Interviewer: The target is phosphinothricin acetyltransferase from Weissella soli: MIRLANLNDLSRLVDIYYQSVEKGGITADWATPDVPVAYLNNLSTHINNPQYPLYVIEDEAKNIIGYSYLAPTRQRAGWKNTVEITYYFDLNHVGRGLGSKMLAFIIDEATRLGYRSLLATIHAKNEASAALLKKFKFDQWGFYPEVVYNAHLDQWFDIGIFGRKLN

The starting design is an 89-residue minibinder: SDEKKEKRMKYFVEAVTELVKDNKDEDLEFAVELIIAAFKSVAEVYKKKKKAKKEIKKFYKSLKEVFEDDDEVQKEIDKAYEEAMEKLK

Structure prediction before any mutation:
Amino acid sequence: MIRLANLNDLSRLVDIYYQSVEKGGITADWATPDVPVAYLNNLSTHINNPQYPLYVIEDEAKNIIGYSYLAPTRQRAGWKNTVEITYYFDLNHVGRGLGSKMLAFIIDEATRLGYRSLLATIHAKNEASAALLKKFKFDQWGFYPEVVYNAHLDQWFDIGIFGRKLN
Amino acid sequence: SDEKKEKRMKYFVEAVTELVKDNKDEDLEFAVELIIAAFKSVAEVYKKKKKAKKEIKKFYKSLKEVFEDDDEVQKEIDKAYEEAMEKLK
Repeated sequence: MIRLANLNDLSRLVDIYYQSVEKGGITADWATPDVPVAYLNNLSTHINNPQYPLYVIEDEAKNIIGYSYLAPTRQRAGWKNTVEITYYFDLNHVGRGLGSKMLAFIIDEATRLGYRSLLATIHAKNEASAALLKKFKFDQWGFYPEVVYNAHLDQWFDIGIFGRKLN
Repeated sequence: SDEKKEKRMKYFVEAVTELVKDNKDEDLEFAVELIIAAFKSVAEVYKKKKKAKKEIKKFYKSLKEVFEDDDEVQKEIDKAYEEAMEKLK
């Protein structure tokens, strides 16, 4: 079941995000005490936000096993009809079609809200996310070589930019 | 693991405290909802009630100290604390 998030969900969403941070190679963050502060602030801006909503996906026992939100791309007027999607899933629940369910839902919601284009920014080596996006008719529209530095690995990572129109 | 969950909860509680600081003057209702949600999260993360009560008391003390000069926030911290402790009886 997919529903709008509320403030009581945030602890669980930070927990899900931190799984990806601790695994590495998925996000632009690494495990430090400061990561939850910045991310919690970002998530909270999507609560009760009809323009950039945050959704959770629950299992049959009502456990939150993933989330997704819409975010602005740029704060200039010409960018208003383009939004970025972000999603994360509990790593213990991957392979259950959660990505497909959430992507189908968030694409329908972005269409209902009147957006014209979706962007997704992912780690270039995130093959699972790239495959999911391609399944939903995203194409790779851009590539940023070596724009993310991971201090724990002393490595630079590339970013892939995926996009699709909602016509 | 339980150890990782407890570590993440500690980070979460610290983040909530900062968000309450940032929002209490402009949006007290939102700040209060964050406090309530945080106490609920602390109460729910620990399997043993005795441990949960200990951590709720620790969080309560921390919040009262951080917001010692804000009477409205103090009242809401007290209210959220009492509700969380009642639920754990």

Where do they meet?

Designer: The binder's first two helices lie against two helical stretches of the target, L7 to E22 and V37 to S44, and the loop around P33. Every structure and binding effect here is calculated, and none is measured.

Interviewer: Take M9F+E33I. Binder M9 grazes target S11, and binder E33 rests on target L7. Is binding gained or reduced?

Designer: Greatly reduced, in the prediction. No reliable bound arrangement emerges, so neither replacement can be singled out.

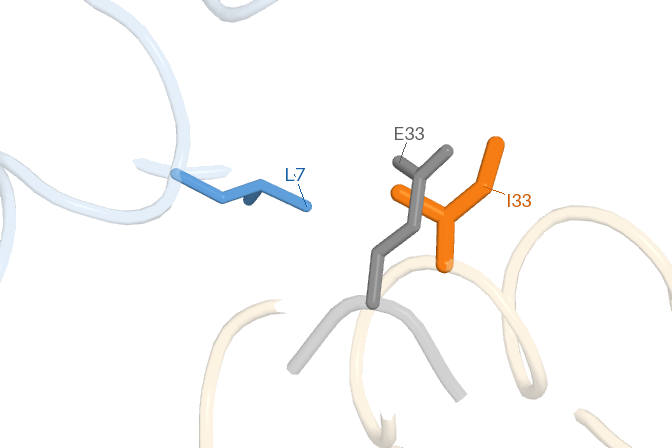
E33I beside target L7, with the old side chain gray, the new one orange and target residues blue. Only one of the repeated predictions is pictured each time, with dashes for its possible hydrogen bonds; the description keeps to bonds found in a majority of the models.

Interviewer: Any binding benefit from R8F+L19R? Binder R8 lies against target D15 and Y18 and forms salt bridges with D15 and E22. Binder L19 sits on target L40 and N41.

Designer: None. It's a severe predicted liability, with no dependable pose. Phenylalanine cannot pair with acids, and arginine brings charge to a hydrophobic contact, so either could be responsible.

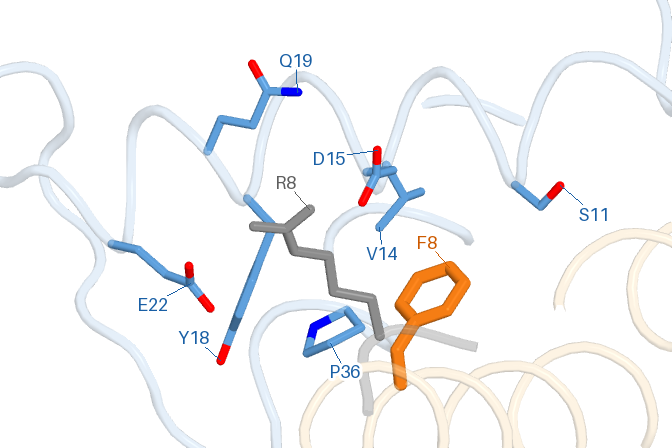
R8F near target D15, Y18 and E22.

Interviewer: Is R8Q+V16P likely to strengthen binding? Besides the salt-bridging arginine, it replaces binder V16, which brushes target L40.

Designer: No, it probably weakens it greatly, and the placement is uncertain. Glutamine lacks the positive charge, and proline may disrupt the first helix.

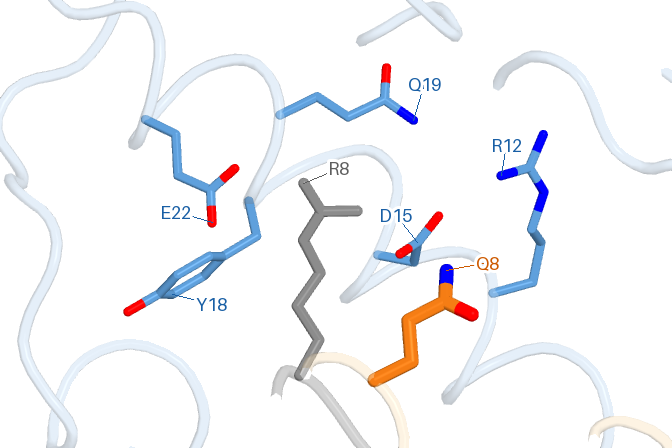
R8Q overlaid on the earlier pose, near target D15, Y18 and E22.

Interviewer: In F12I+E33I, the binder's F12 contacts target L10, S11 and L40, and its E33 touches target L7. Is binding gained or reduced?

Designer: Sharply reduced, by computation, with no trustworthy pose. Isoleucine may not span the patch as a ring does, though E33I could also contribute.

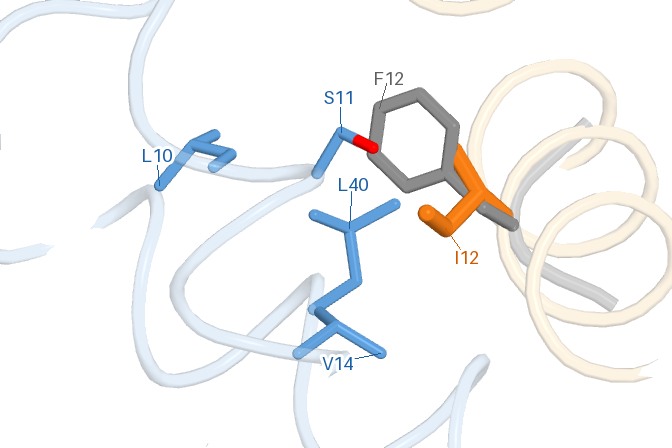
F12I overlaid on the earlier pose, among target L10, S11, V14 and L40.

Interviewer: Any benefit from Y11F+A15Y? Binder Y11 leans on target Y18, P33 and P36, and binder A15 on target V37 and L40.

Designer: None. The predicted loss is large, and the complex is poorly defined. Tyrosine may be too bulky for alanine's space, while position 11 gives up a hydroxyl.

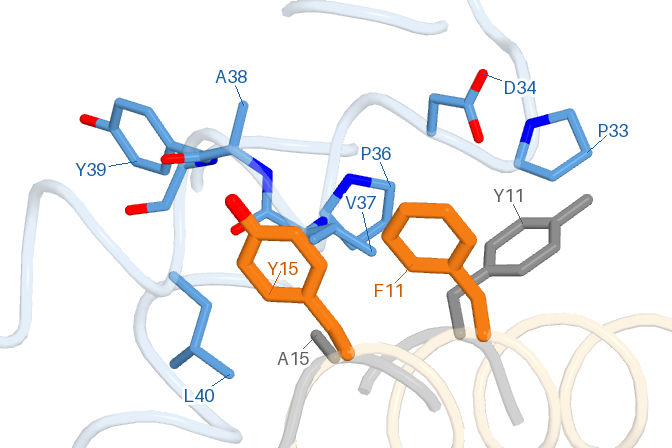
A15Y and Y11F overlaid on the earlier pose, near target P33, P36, V37 and L40.

Interviewer: Is V16F+E33D likely to strengthen binding? The old side chains skim target L40 and rest on target L7, respectively.

Designer: No, it probably weakens it. Binder F16 presses on target L40, but the shorter D33 hardly reaches target L7, which binder L34 now contacts. Binder R8 loses its packing against target D15, and binder F30 against target S44. Those losses may outweigh the gains.

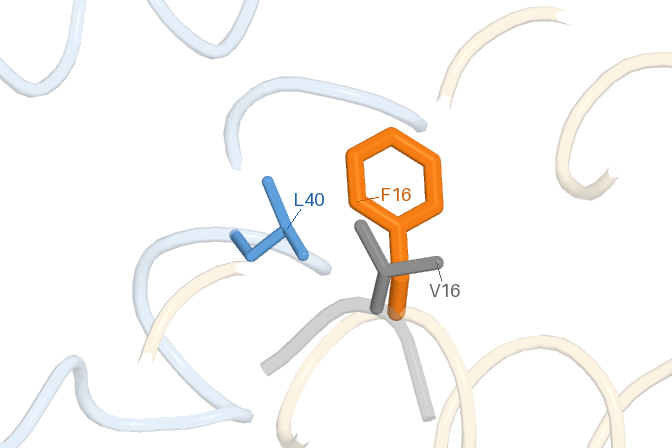
V16F beside target L40.

Interviewer: F12S+A15F replaces the binder's ring on target L10, S11 and L40 and its alanine on target V37 and L40. Is binding gained or reduced?

Designer: The forecast is a steep reduction, without a credible pose. Serine probably leaves hydrophobic surface uncovered, and a ring at 15 may crowd the target instead of compensating.

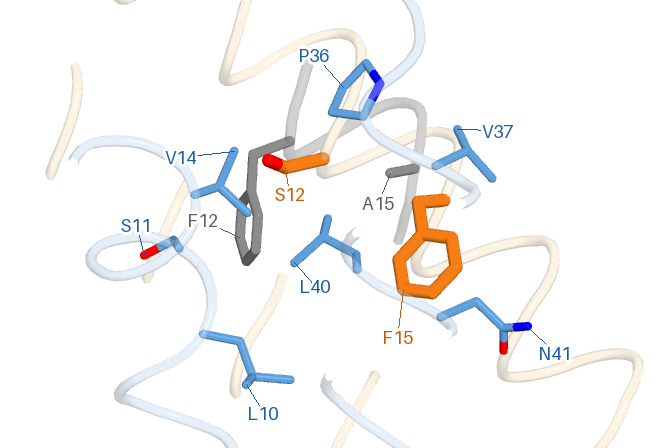
A15F and F12S near target L10, S11, V37 and L40.

Interviewer: Any benefit from R8E+S41E? Binder R8 pairs with the target's acids, and binder S41 lightly touches target N8 and S11.

Designer: None. It's a major predicted liability, leaving the placement unresolved. Glutamate at 8 would likely repel target D15 and E22, and the effect of S41E can't be separated.

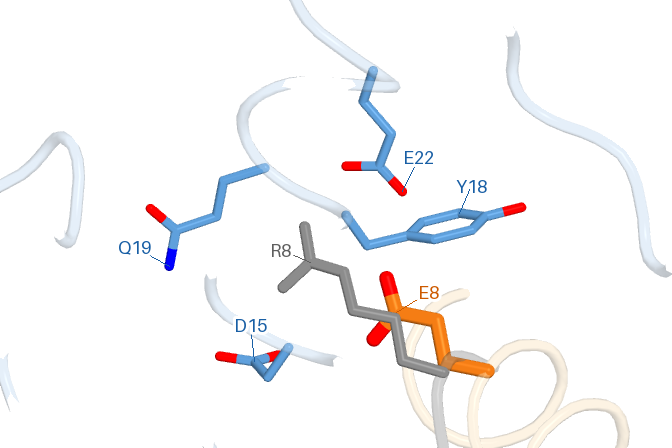
R8E overlaid on the earlier pose, facing target D15, Y18, Q19 and E22.

Interviewer: Is M9A+Y11K+S41N likely to strengthen binding? Binder M9 and S41 both brush target S11, while binder Y11 meets target Y18, P33 and P36.

Designer: No, it probably weakens it badly, and no firm pose appears. Rings sit well against prolines, so losing the tyrosine is one plausible cause.

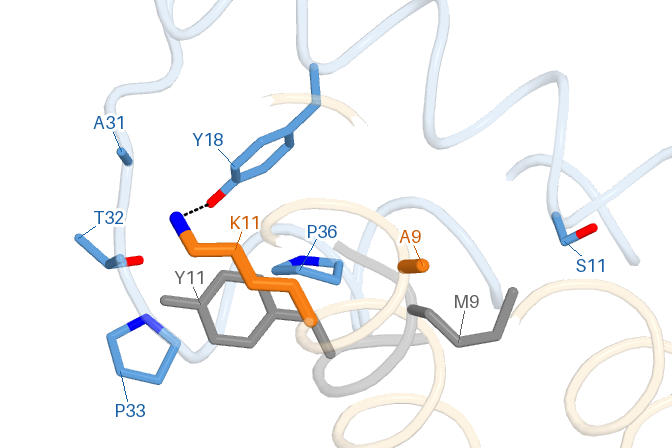
Y11K and M9A near target S11, Y18, P33 and P36.

Interviewer: In K5E+R8M+E33A, binder K5 just reaches target D15, binder R8 bridges to target D15 and E22, and binder E33 touches target L7. Is binding gained or reduced?

Designer: Reduced, in the model, and the pose is unreliable. Two positive charges disappear beside an acidic patch and a negative one arrives, which probably suits it poorly.

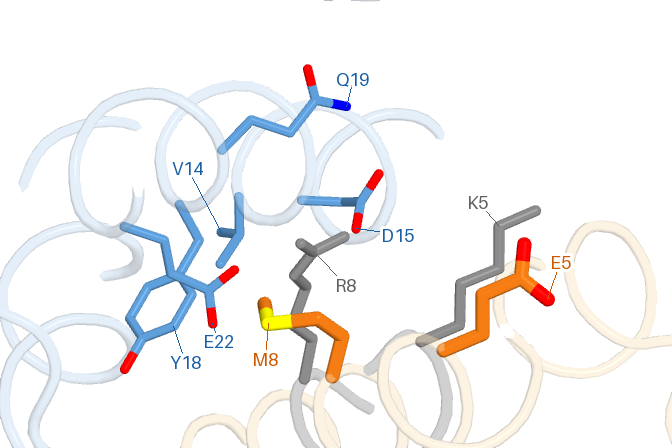
R8M and K5E near target D15, Y18 and E22.

Interviewer: Any benefit from R8K+E33Q, at the binder positions facing the target's acids and its L7?

Designer: None. The predicted penalty is heavy, with no convincing pose. Lysine keeps the charge, so arginine's reach and broad hydrogen-bonding tip may matter too, unless E33Q is responsible.

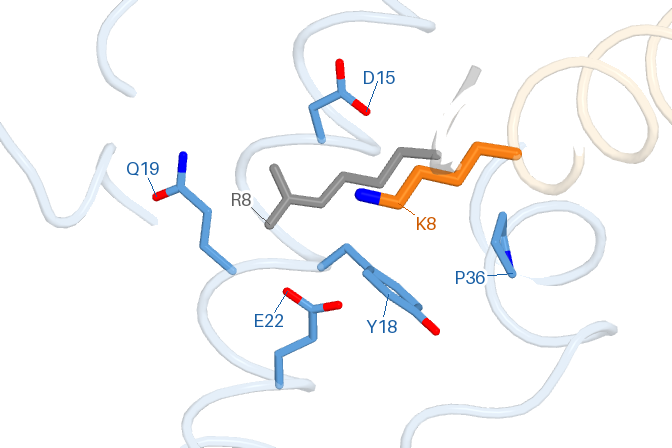
R8K near target D15, Y18 and E22.

Interviewer: Is Y11V+F12M+A15I likely to strengthen binding? These binder residues cover the target's P33 loop, L10, V37 and L40.

Designer: No, it probably weakens it greatly, and the pose is in doubt. All the replacements are hydrophobic, which suggests that shape matters as well. The starting sequence remains the best design so far.

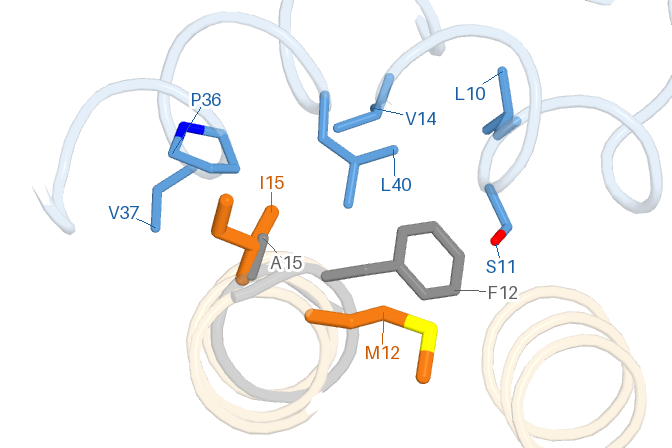
A15I and F12M overlaid on the earlier pose, near target L10, V37 and L40.

Interviewer: In S1N+N23K, neither old residue holds a lasting contact with the target. Is binding gained or reduced?

Designer: Gained, as predicted, making this the best design so far. Binder K23 grazes target N41, binder N1 stays clear, and binder E33 loosens against target L7. These contacts don't explain the gain.

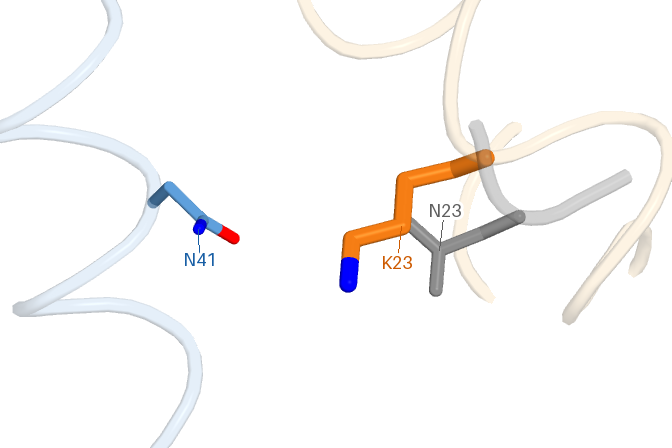
N23K beside target N41.

Interviewer: Any benefit from adding E18W+L19Q? Binder E18 lies on target V37, and binder L19 on target L40 and N41.

Designer: None. It's a predicted liability, so both are dropped. Binder W18 still meets target V37. Binder Q19 keeps target L40 and hydrogen-bonds to target S44, but no longer lies against N41. That bond may not repay the loss of leucine's hydrophobic fit.

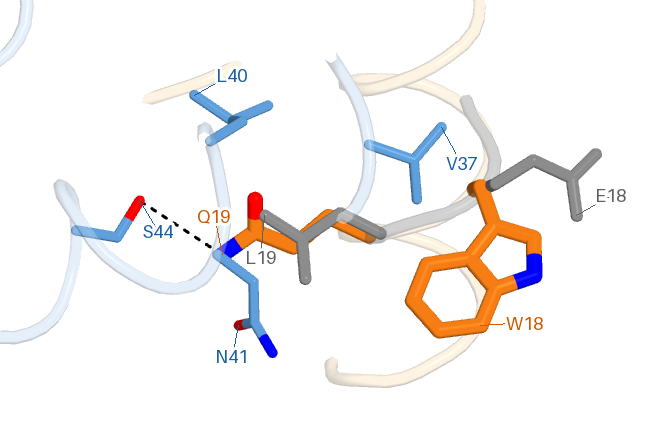
L19Q and E18W near target V37, L40, N41 and S44.

Interviewer: Is K5R+D22E+D70N, added to S1N+N23K, likely to strengthen binding? Binder K5 brushes target D15, and the other two have no steady contact.

Designer: Yes, likely, and all three carry forward. Binder R5 comes near target R12, a like charge, while binder E22 and N70 stay off the target. The contacts offer no clear reason for the improvement.

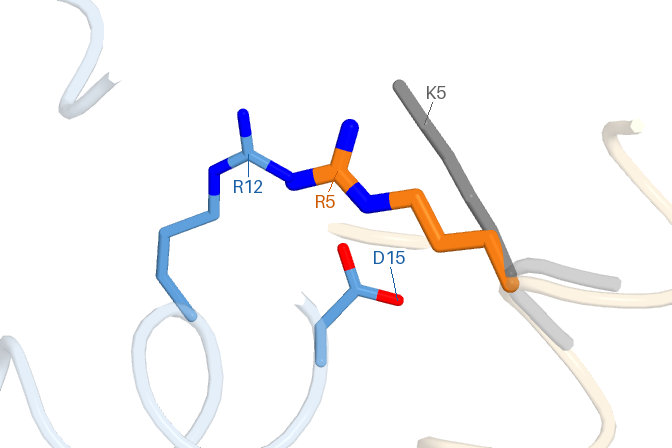
K5R near target R12 and D15.

Interviewer: Now M9V+K23W+E33D. Binder M9 here rests on target S11, while binder K23 and E33 skim target N41 and L7, respectively. Is binding gained or reduced?

Designer: Greatly reduced, by computation, so none is kept. Binder V9 loses target S11, while binder W23 and D33 keep only glancing contacts. The lost contact may contribute, but hardly explains so large a drop.

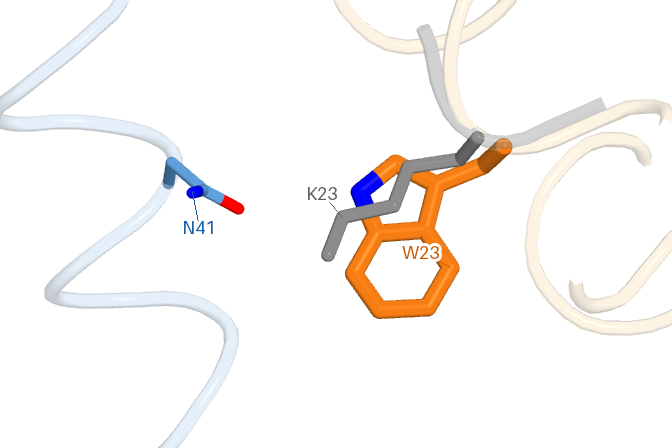
K23W beside target N41.

Interviewer: Any benefit from M9E+V32T? Binder M9 lies against target S11, and binder V32 has no lasting target contact.

Designer: Yes, a predicted benefit, and both are kept. Binder E9 hydrogen-bonds to target S11, and binder R5 now does too. Polar partners plausibly suit that hydroxyl better, though binder T32, still away from the target, may contribute.

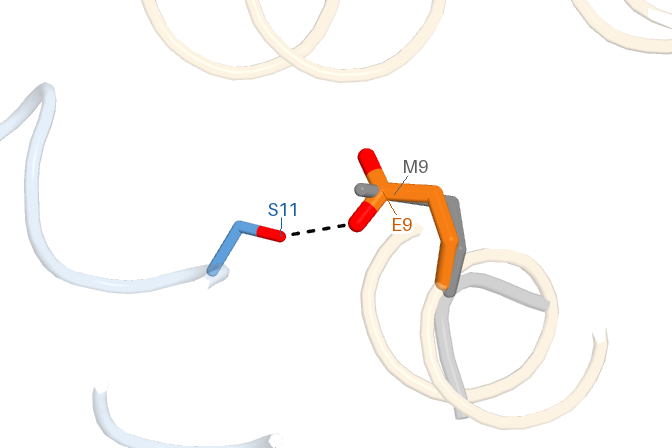
M9E beside target S11.

Interviewer: Which design is best overall?

Designer: The one carrying S1N+K5R+M9E+D22E+N23K+V32T+D70N, with a confidently modelled interface and far better predicted binding than the start: NDEKREKREKYFVEAVTELVKEKKDEDLEFATELIIAAFKSVAEVYKKKKKAKKEIKKFYKSLKEVFEDNDEVQKEIDKAYEEAMEKLK

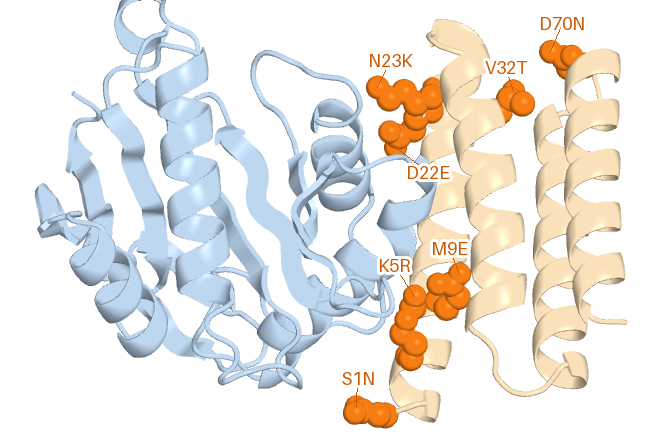
The final complex, with the target pale blue, the binder pale orange and side chains differing from the start as orange spheres.

Interviewer: What does this target want from a binder?

Designer: The predictions favor a preserved core with polar partners alongside. In the final model, binder R8 forms salt bridges with target D15 and E22, and binder R5 with D15. Binder R5, E9 and S41 hydrogen-bond to target S11.

The core favors aromatic rings: binder F12 over target L10, V14 and L40, and binder Y11 against the loop, hydrogen-bonding to the backbone of target P33. Binder L19 supplies a hydrophobic side chain for target V37 and L40, with binder E18 also against V37. On the second helix, the binder's small A37 fits against target L7 and N8, and its F30 against target S44.

The predictions argue against replacing binder R8, Y11 or F12, enlarging position 15, making 19 polar, or putting proline in the first helix. Replacements always come in groups here, so each single-position preference remains an inference.